Target, a helix-turn-helix domain-containing protein from Hyphomicrobiales: MKPVPMLPDEIIRIKEAAFRAGVCVRTIRRWNQVHAIGRQSGAGAPLQISAIALEMVMEGDIAALERLRLNDRMHPDVRRYIDRVGVPL

Starting design, a 70-residue minibinder: SMTAYQLYTEVRREVRARRAREAGSPEAVAAPQADDEFLKRLYRVARENPDMTEEDFRRTAEEVRREVRQ

This is the structural model for those sequences.
Amino acid sequence: MKPVPMLPDEIIRIKEAAFRAGVCVRTIRRWNQVHAIGRQSGAGAPLQISAIALEMVMEGDIAALERLRLNDRMHPDVRRYIDRVGVPL
Amino acid sequence: SMTAYQLYTEVRREVRARRAREAGSPEAVAAPQADDEFLKRLYRVARENPDMTEEDFRRTAEEVRREVRQ
């Protein structure tokens, strides 16, 4: 599965993702395995997670997540999450 | 005790549950823009105030709800 595209301002690390979601790091890793909400430049590199995709996963909005994966950031169903997280389009 | 983000998540779920009940209505008068604005502001509150108490968060949420509905 292709990782969601992400811009610098929406990238968070796994501990911040766990903190925002109110779950343990293991749960964030599981969500990444299922939905590819993060990316990693290589083994040992920090996992970079999309704060936008994280909010979509917590809402269970897989349709919006797939639009984000296609980089369809202007679609209203995606923009509502971008606006919520408070990052540039 | 819950963090501000956990409290935000709880409120988001309450909004979702309310919308689900109302979606079965012929007059599904969604105020989806109002709900989105409410959740947007509340997300920001949680992000900026991670240590806020539940009492203060709930009071702030009610204030934001009133502002958005005007």
């Amino acid at each position: 599965m292709k990782p969601v595209p992400m811009l610098p301002d929406e990238i968070i690390r796994i501990k911040e993702a766990a903190f925002r979601a109110g779950v343990c790091v293991r749960t964030i890793r599981r969500w990444n395995q299922v939905h590819a909400i993060g990316r990693q430049s290589g083994a040992g590199a920090p996992l970079q997670i999309s704060a936008i995709a994280l909010e979509m996963v917590m809402e269970g909005d897989i349709a919006a997540l797939e639009r984000l994966r296609l980089n369809d950031r202007m679609h209203p169903d995606v923009r509502r999450y971008i606006d919520r997280v408070g990052v540039p389009l | 005790s819950m963090t501000a983000y956990q409290l935000y998540t709880e409120v988001r779920r309450e909004v979702r549950a309310r919308r689900a009940r109302e979606a079965g209505s012929p007059e599904a008068v969604a105020a989806p823009q109002a709900d989105d604005e409410f959740l947007k502001r509340l997300y920001r509150v949680a992000r900026e105030n991670p240590d806020m108490t539940e009492e203060d968060f709930r009071r702030t949420a009610e204030e934001v709800r009133r502002e958005v509905r005007q």

The site on the target is mostly helical. Phe19 and Arg20 offer a ring and a long side chain to pack against, Glu55 and Glu59 form an acidic patch around Met58, and the basic Arg80 and Arg84 lie alongside Asp83 and Val85. The binder's first helix meets the first two regions, chiefly through Tyr5, Tyr8, Arg12 and Arg16. Its second helix covers the third with Asp36, Leu39, Lys40, Tyr43 and Arg47.

All structures and binding outcomes here are computational estimates, and none has been measured. Each mutant is made from and compared with the parent sequence, meaning the best design up to that point. Mutations always refer to the binder.

## Mutant 1

The Q6T, L39A, Y43H mutant shows far poorer predicted binding. In the parent sequence, Gln6 rests against target Gly22 and Leu39 against target Arg84. Binder Tyr43 hydrogen-bonds to target Arg20 and packs against the target's Glu55, Arg84 and Val85.

The mutant cannot be placed reliably on the target. All three replacements are smaller, so lost packing is a plausible cause, but no single mutation can be blamed.

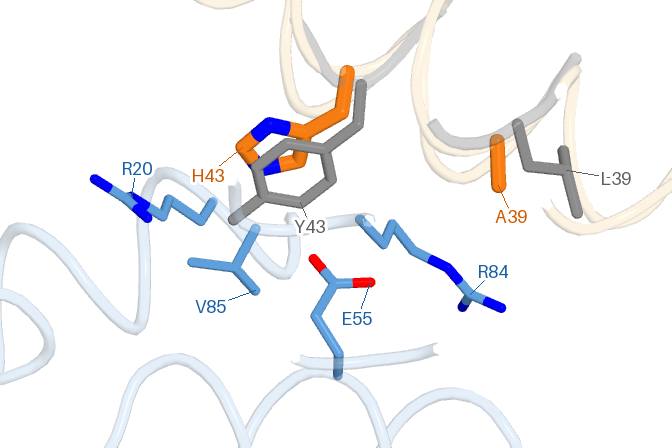
Y43H and L39A, with old side chains in gray, new ones in orange, and target Arg20, Glu55, Arg84 and Val85 in blue. The close-ups each come from a single predicted structure, whose polar contacts are dashed; the text goes by what most predictions agree on, which may be fewer bonds.

## Mutant 2

In the predictions, the L39F mutant seems to bind more strongly than the parent sequence. Both side chains lie against target Arg84, and a flat aromatic ring may suit the arginine's guanidinium group in this setting.

Elsewhere, binder Arg12 gains a salt bridge to target Glu55, though it also comes near the like charge of target Arg84. The backbone of binder Ala31 picks up a hydrogen bond to target Arg80. L39F is carried forward.

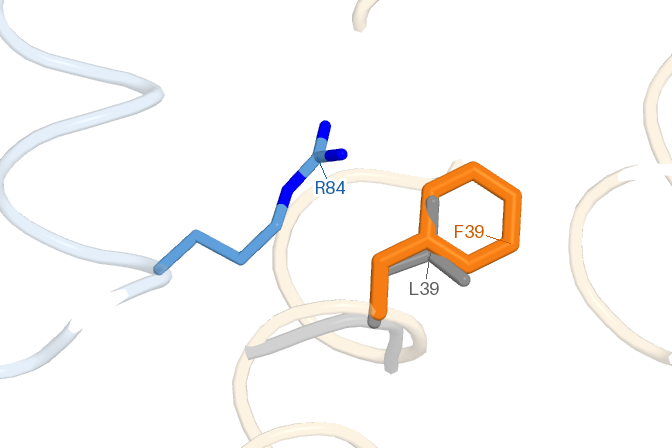
L39F beside target Arg84.

## Mutant 3

P32Q, in the binder's second helix, greatly weakens predicted binding. The backbone of Pro32 hydrogen-bonds to target Arg80, whereas Gln32 only grazes that residue, and the bond from binder Ala31 to the same arginine also disappears. This particular parent sequence may depend on those backbone bonds, and it stays unchanged.

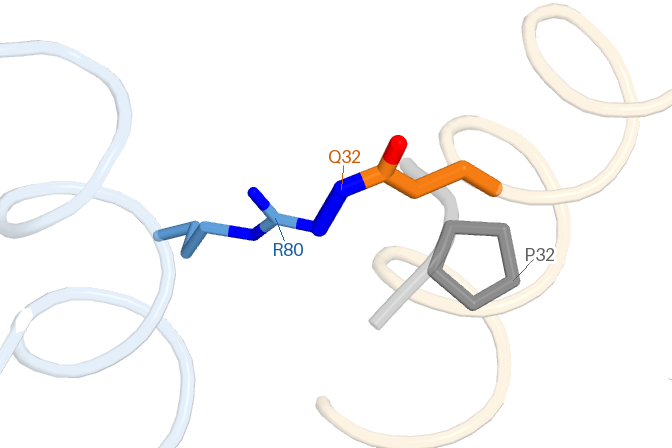
P32Q beside target Arg80.

## Mutant 4

For K40H with Y43R, the computed verdict is strongly detrimental. Binder Lys40 normally lies against target Asp83 and Arg84, while binder Tyr43 touches both Arg20 and Arg84 of the target. No dependable model of the mutant complex emerges. An arginine placed between two target arginines could be repelled, although its effect cannot be separated from that of K40H.

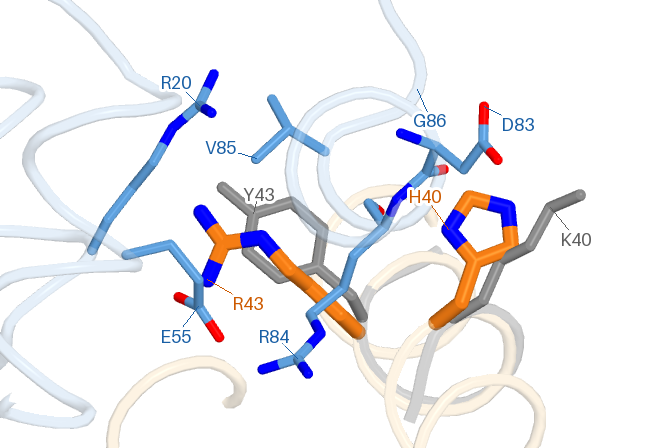
Y43R and K40H laid onto the parent's pose, with target Arg20, Glu55, Asp83, Arg84 and Val85.

## Mutant 5

Consider T3S, Q6A and K40M. Together they badly hurt predicted binding. In the parent sequence, the loop residue Thr3 touches target Phe19, Gln6 touches target Gly22, and Lys40 lies along target Asp83 and Arg84.

The mutations trim two side chains and remove a positive charge near an acidic target residue. Either effect could matter, but the mutant's position on the target is too uncertain to tell.

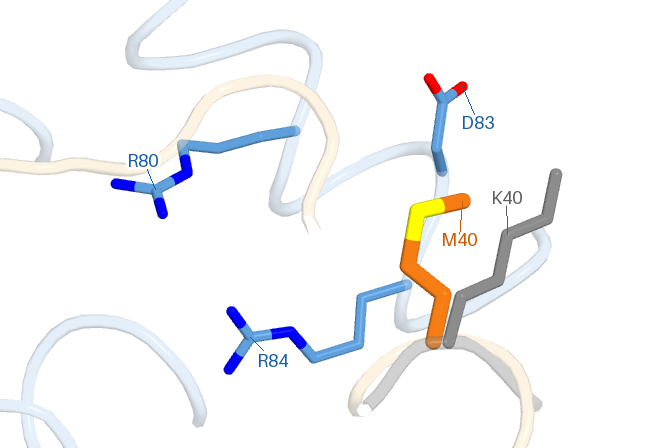
K40M laid onto the parent's pose, near target Arg80, Asp83 and Arg84.

## Mutant 6

The Q6H, K40E, R47M mutant shows much poorer binding in the calculations, with no well-defined bound arrangement. Glu40 would put a negative charge beside target Asp83. Met47 cannot replace the hydrogen bond from binder Arg47 to the backbone of target Val85, and His6 changes the side chain facing target Gly22. Any of these could contribute, and none is kept.

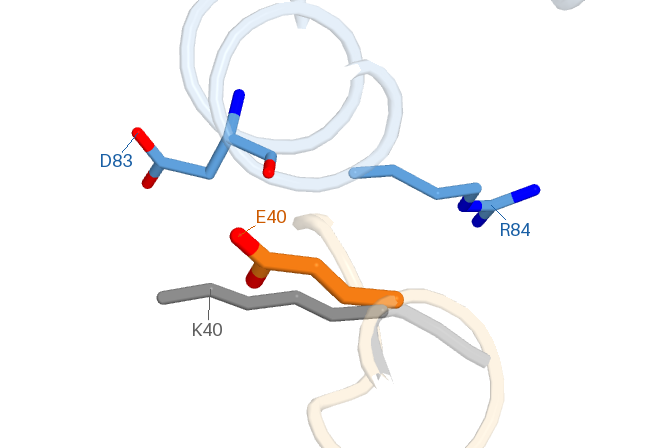
K40E superimposed on the parent's pose, with target Asp83 and Arg84.

## Mutant 7

The Y5W, T9N mutant appears, as modelled, to bind more strongly than the parent sequence. Both positions are in the first helix. Trp5 packs against target Phe19 and Arg20 as the tyrosine does, but offers a broader ring system. Asn9 keeps the threonine's contact with target Met58 and adds a hydrogen bond to the backbone of target Arg20.

Binder Gln6 leaves target Gly22, and salt bridges are lost from binder Arg12 to target Glu55 and from binder Asp36 to target Arg84. The larger ring, the new bond or both presumably outweigh these losses. Both mutations are carried forward.

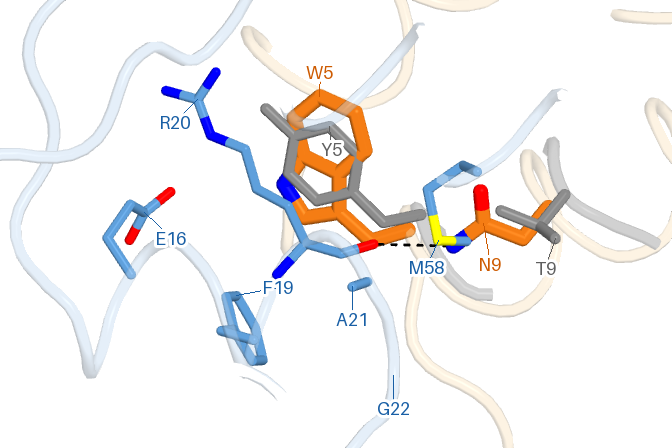
Y5W and T9N with target Glu16, Phe19, Arg20, Gly22 and Met58.

## Mutant 8

R69Y, in the binder's third helix, strengthens predicted binding. Neither side chain makes lasting contact with the target, so direct contacts do not explain the gain.

At the interface, the salt bridges from binder Arg12 to target Glu55 and from binder Asp36 to target Arg84 return. Binder Arg47 moves near the like charge of target Arg20, and binder Pro32 loses its backbone bond to target Arg80. The effect is probably indirect. R69Y joins the parent sequence.

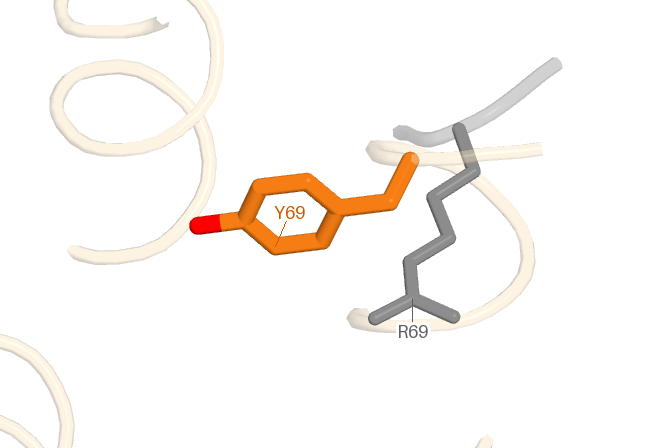
R69Y, with no target residue near enough to draw.

## Mutant 9

For R12Q, R16Q and F39Y together, the predicted effect is severely detrimental. In the parent sequence, Arg12 forms salt bridges with target Glu55 and Glu59 and hydrogen-bonds to the backbone of target Met58. Binder Arg16 also pairs with target Glu59.

The mutant has no trustworthy docked position. Neutral glutamines cannot form those salt bridges, which is a likely cost, though the hydroxyl that Tyr39 adds near target Arg84 may also play a part.

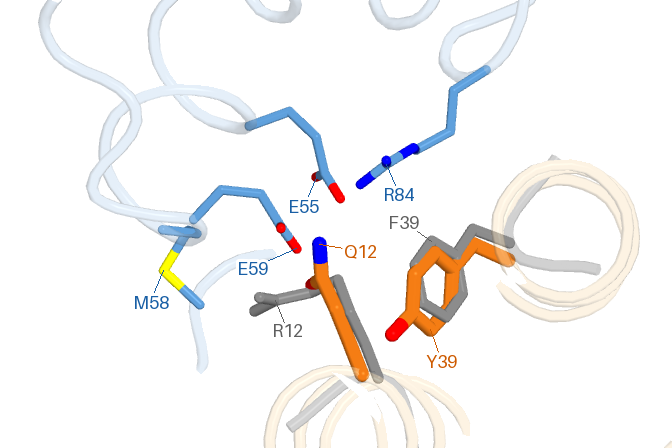
R12Q and F39Y laid onto the parent's pose, with target Glu55, Met58, Glu59 and Arg84.

## Mutant 10

Now take A4P. It leaves predicted binding about the same. Neither alanine nor proline steadily touches the target here, and the only new contact is a hydrogen bond from binder Tyr8 to target Arg84. Proline is often tolerated at the start of a helix, which may explain the indifference. The parent sequence keeps Ala4.

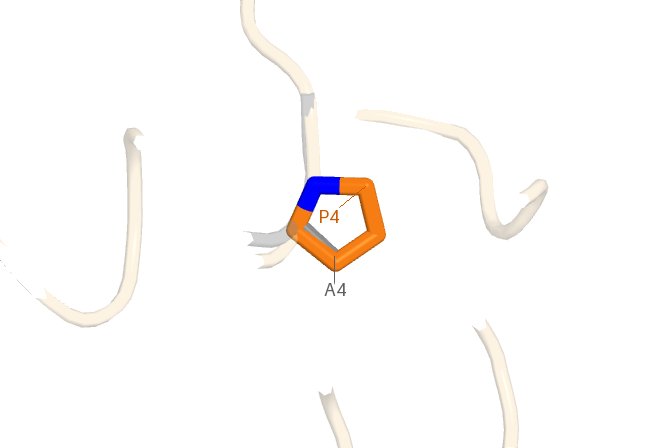
A4P, with no target residue within drawing range.

## Mutant 11

The W5F, Y8M, Y43F mutant shows far poorer computed binding. Phe5 still packs against target Phe19 and Arg20. Phe43 keeps the packing against target Glu55, Arg84 and Val85 but lacks the hydrogen bond to target Arg20. Met8 makes no stable contact, whereas Tyr8 both packs against and hydrogen-bonds to target Glu55.

Binder Arg12 also loses its hold on target Glu59 and the Met58 backbone, while binder Met2 gains a contact with target Phe19. A loosened grip on the acidic patch is a reasonable explanation, though no mutation is tested alone.

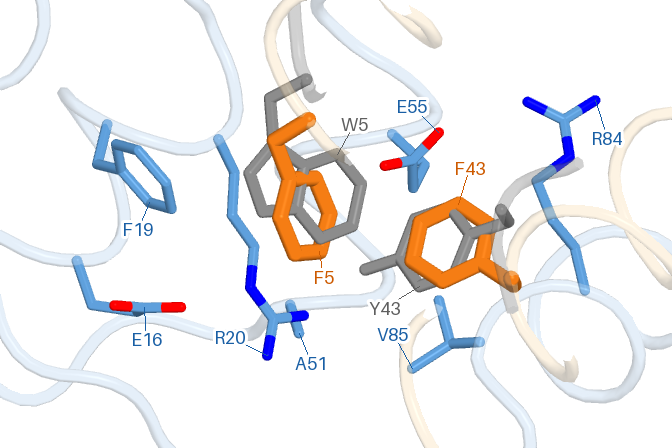
Y43F and W5F with target Phe19, Arg20, Glu55, Arg84 and Val85.

## Mutant 12

The R12F, Y43W mutant is expected to bind much less strongly than the parent sequence, and its placement on the target is unresolved. Phe12 can supply neither the arginine's salt bridges to target Glu55 and Glu59 nor its hydrogen bond to the target Met58 backbone. Trp43 may also be too bulky for the space among target Glu55, Arg84 and Val85. Neither mutation is kept.

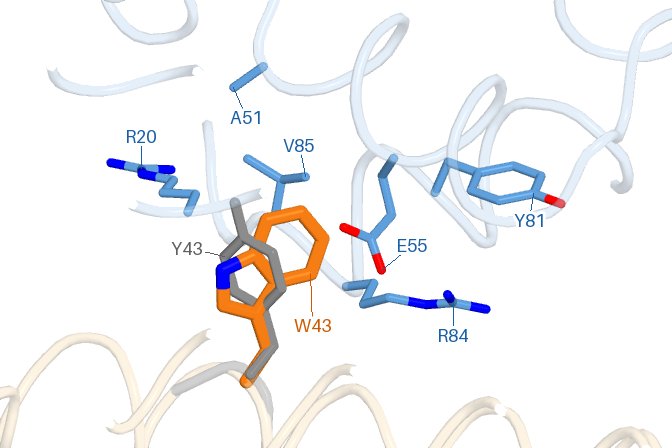
Y43W superimposed on the parent's pose, among target Arg20, Glu55, Tyr81, Arg84 and Val85.

## Mutant 13

P32Q, F39L and Y43F, all in the binder's second helix, together strengthen predicted binding. Gln32 brushes target Arg80, and the restored Leu39 still lies against target Arg84. Phe43 retains the packing against target Glu55, Arg84 and Val85 without the bond to target Arg20. Binder Arg12 no longer sits near the like charge of target Arg84, but loses its salt bridge to target Glu55, as binder Arg16 does to target Glu59.

These contacts do not clearly explain the gain, but the result shows that context matters. P32Q alone is very damaging in mutant 3, whereas here Pro32 has no backbone bond left to lose. Y43F also appears in mutant 11, which suggests that the loss there owes more to the accompanying mutations. All three are carried forward.

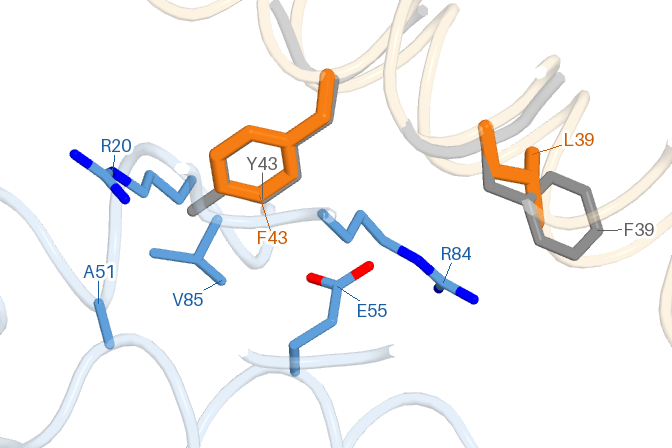
Y43F and F39L with target Arg20, Glu55, Arg84 and Val85.

## Mutant 14

For N9Y with D36Y, the modelled verdict is strongly detrimental. In the parent sequence, Asn9 hydrogen-bonds to the backbone of target Arg20, and Asp36 forms salt bridges with target Arg80 and Arg84. The mutant yields no convincing complex. Crowding at position 9, loss of charge at position 36, or both could be responsible.

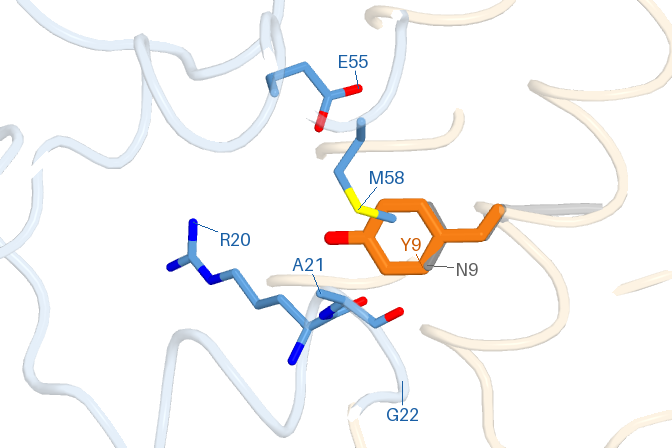
N9Y laid onto the parent's pose, with target Arg20, Ala21, Gly22, Glu55 and Met58.

## Mutant 15

Consider W5M. It hurts predicted binding. Met5 still touches target Phe19 and Arg20, but binder Tyr8 and Phe43 both lose contact with target Glu55, while binder Phe43 and Arg47 settle against target Arg20. A broad, rigid ring at position 5 may seat the binder in a way that flexible methionine cannot. Trp5 stays.

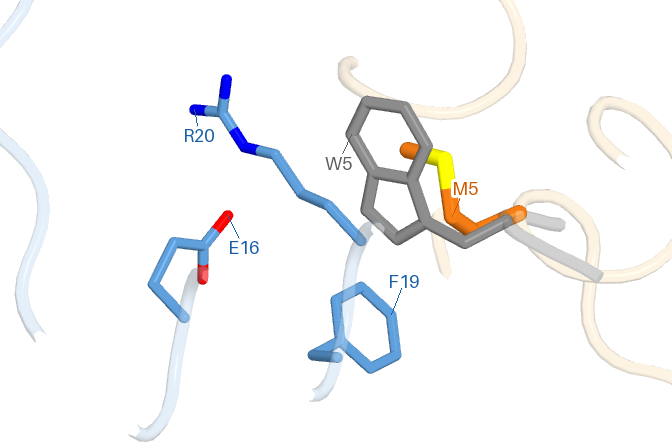
W5M beside target Glu16, Phe19 and Arg20.

## Mutant 16

The N9T, R12Q, D36I mutant shows far poorer predicted binding and cannot be positioned with any certainty. It removes the asparagine that bonds to the target Arg20 backbone, the positive charge paired with target Glu59, and the negative charge paired with target Arg80 and Arg84. Since earlier designs dock with Thr9, the lost charges are the likelier cause, although their shares are unknown.

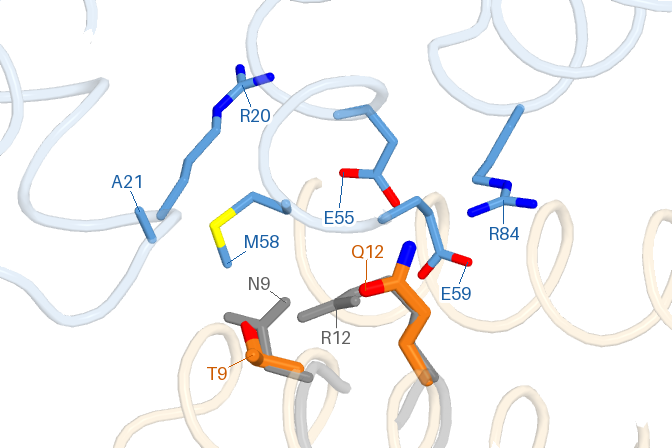
R12Q and N9T superimposed on the parent's pose, with target Arg20, Glu55, Met58, Glu59 and Arg84.

## Final design

The best design is mutant 13: SMTAWQLYNEVRREVRARRAREAGSPEAVAAQQADDEFLKRLFRVARENPDMTEEDFRRTAEEVRREVYQ

It differs from the start by Y5W, T9N, P32Q, Y43F and R69Y, with position 39 back to leucine. Its predicted binding is far better than that of the starting design, and its interface is modelled with confidence.

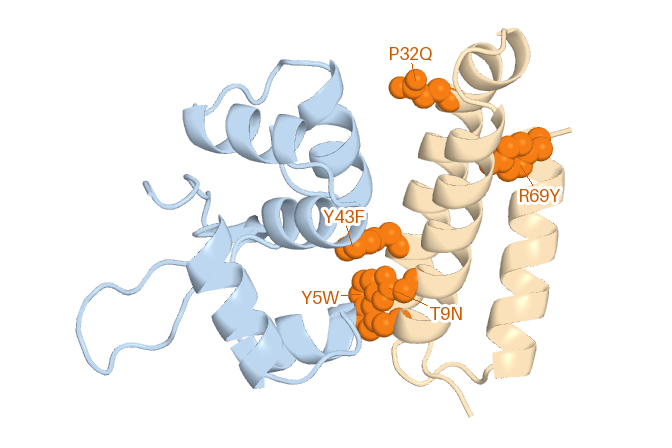
The final complex, with the target in pale blue, the binder in pale orange, and side chains that differ from the start as orange spheres.

## What this target wants

On the binder's first helix, the predictions favor a large aromatic at position 5 against target Phe19 and Arg20, tyrosine at 8 to bond with target Glu55, and asparagine at 9 to reach the target Arg20 backbone. Arginines at 12 and 16 complement the acidic patch around target Glu59.

On the second helix, they favor aspartate at 36 to pair with target Arg80 and Arg84, and leucine or phenylalanine at 39 against target Arg84. Lysine at 40 sits beside target Asp83, and arginine at 47 bonds to the target Val85 backbone. Position 43 suits phenylalanine or tyrosine, whose ring packing appears to matter more than the hydroxyl. Peripheral positions also count: tyrosine at 69 is favored without touching the target, and the preference at 32 depends on the rest of the sequence.

The predictions disfavor methionine in place of Trp5. They also disfavor designs that remove the charges at binder positions 12, 16, 36, 40 or 47, replace Tyr8 with methionine, put tyrosine at 9, or put histidine, arginine or tryptophan at 43. Apart from W5M, these warnings come from combined mutations, so each is less certain for any one position.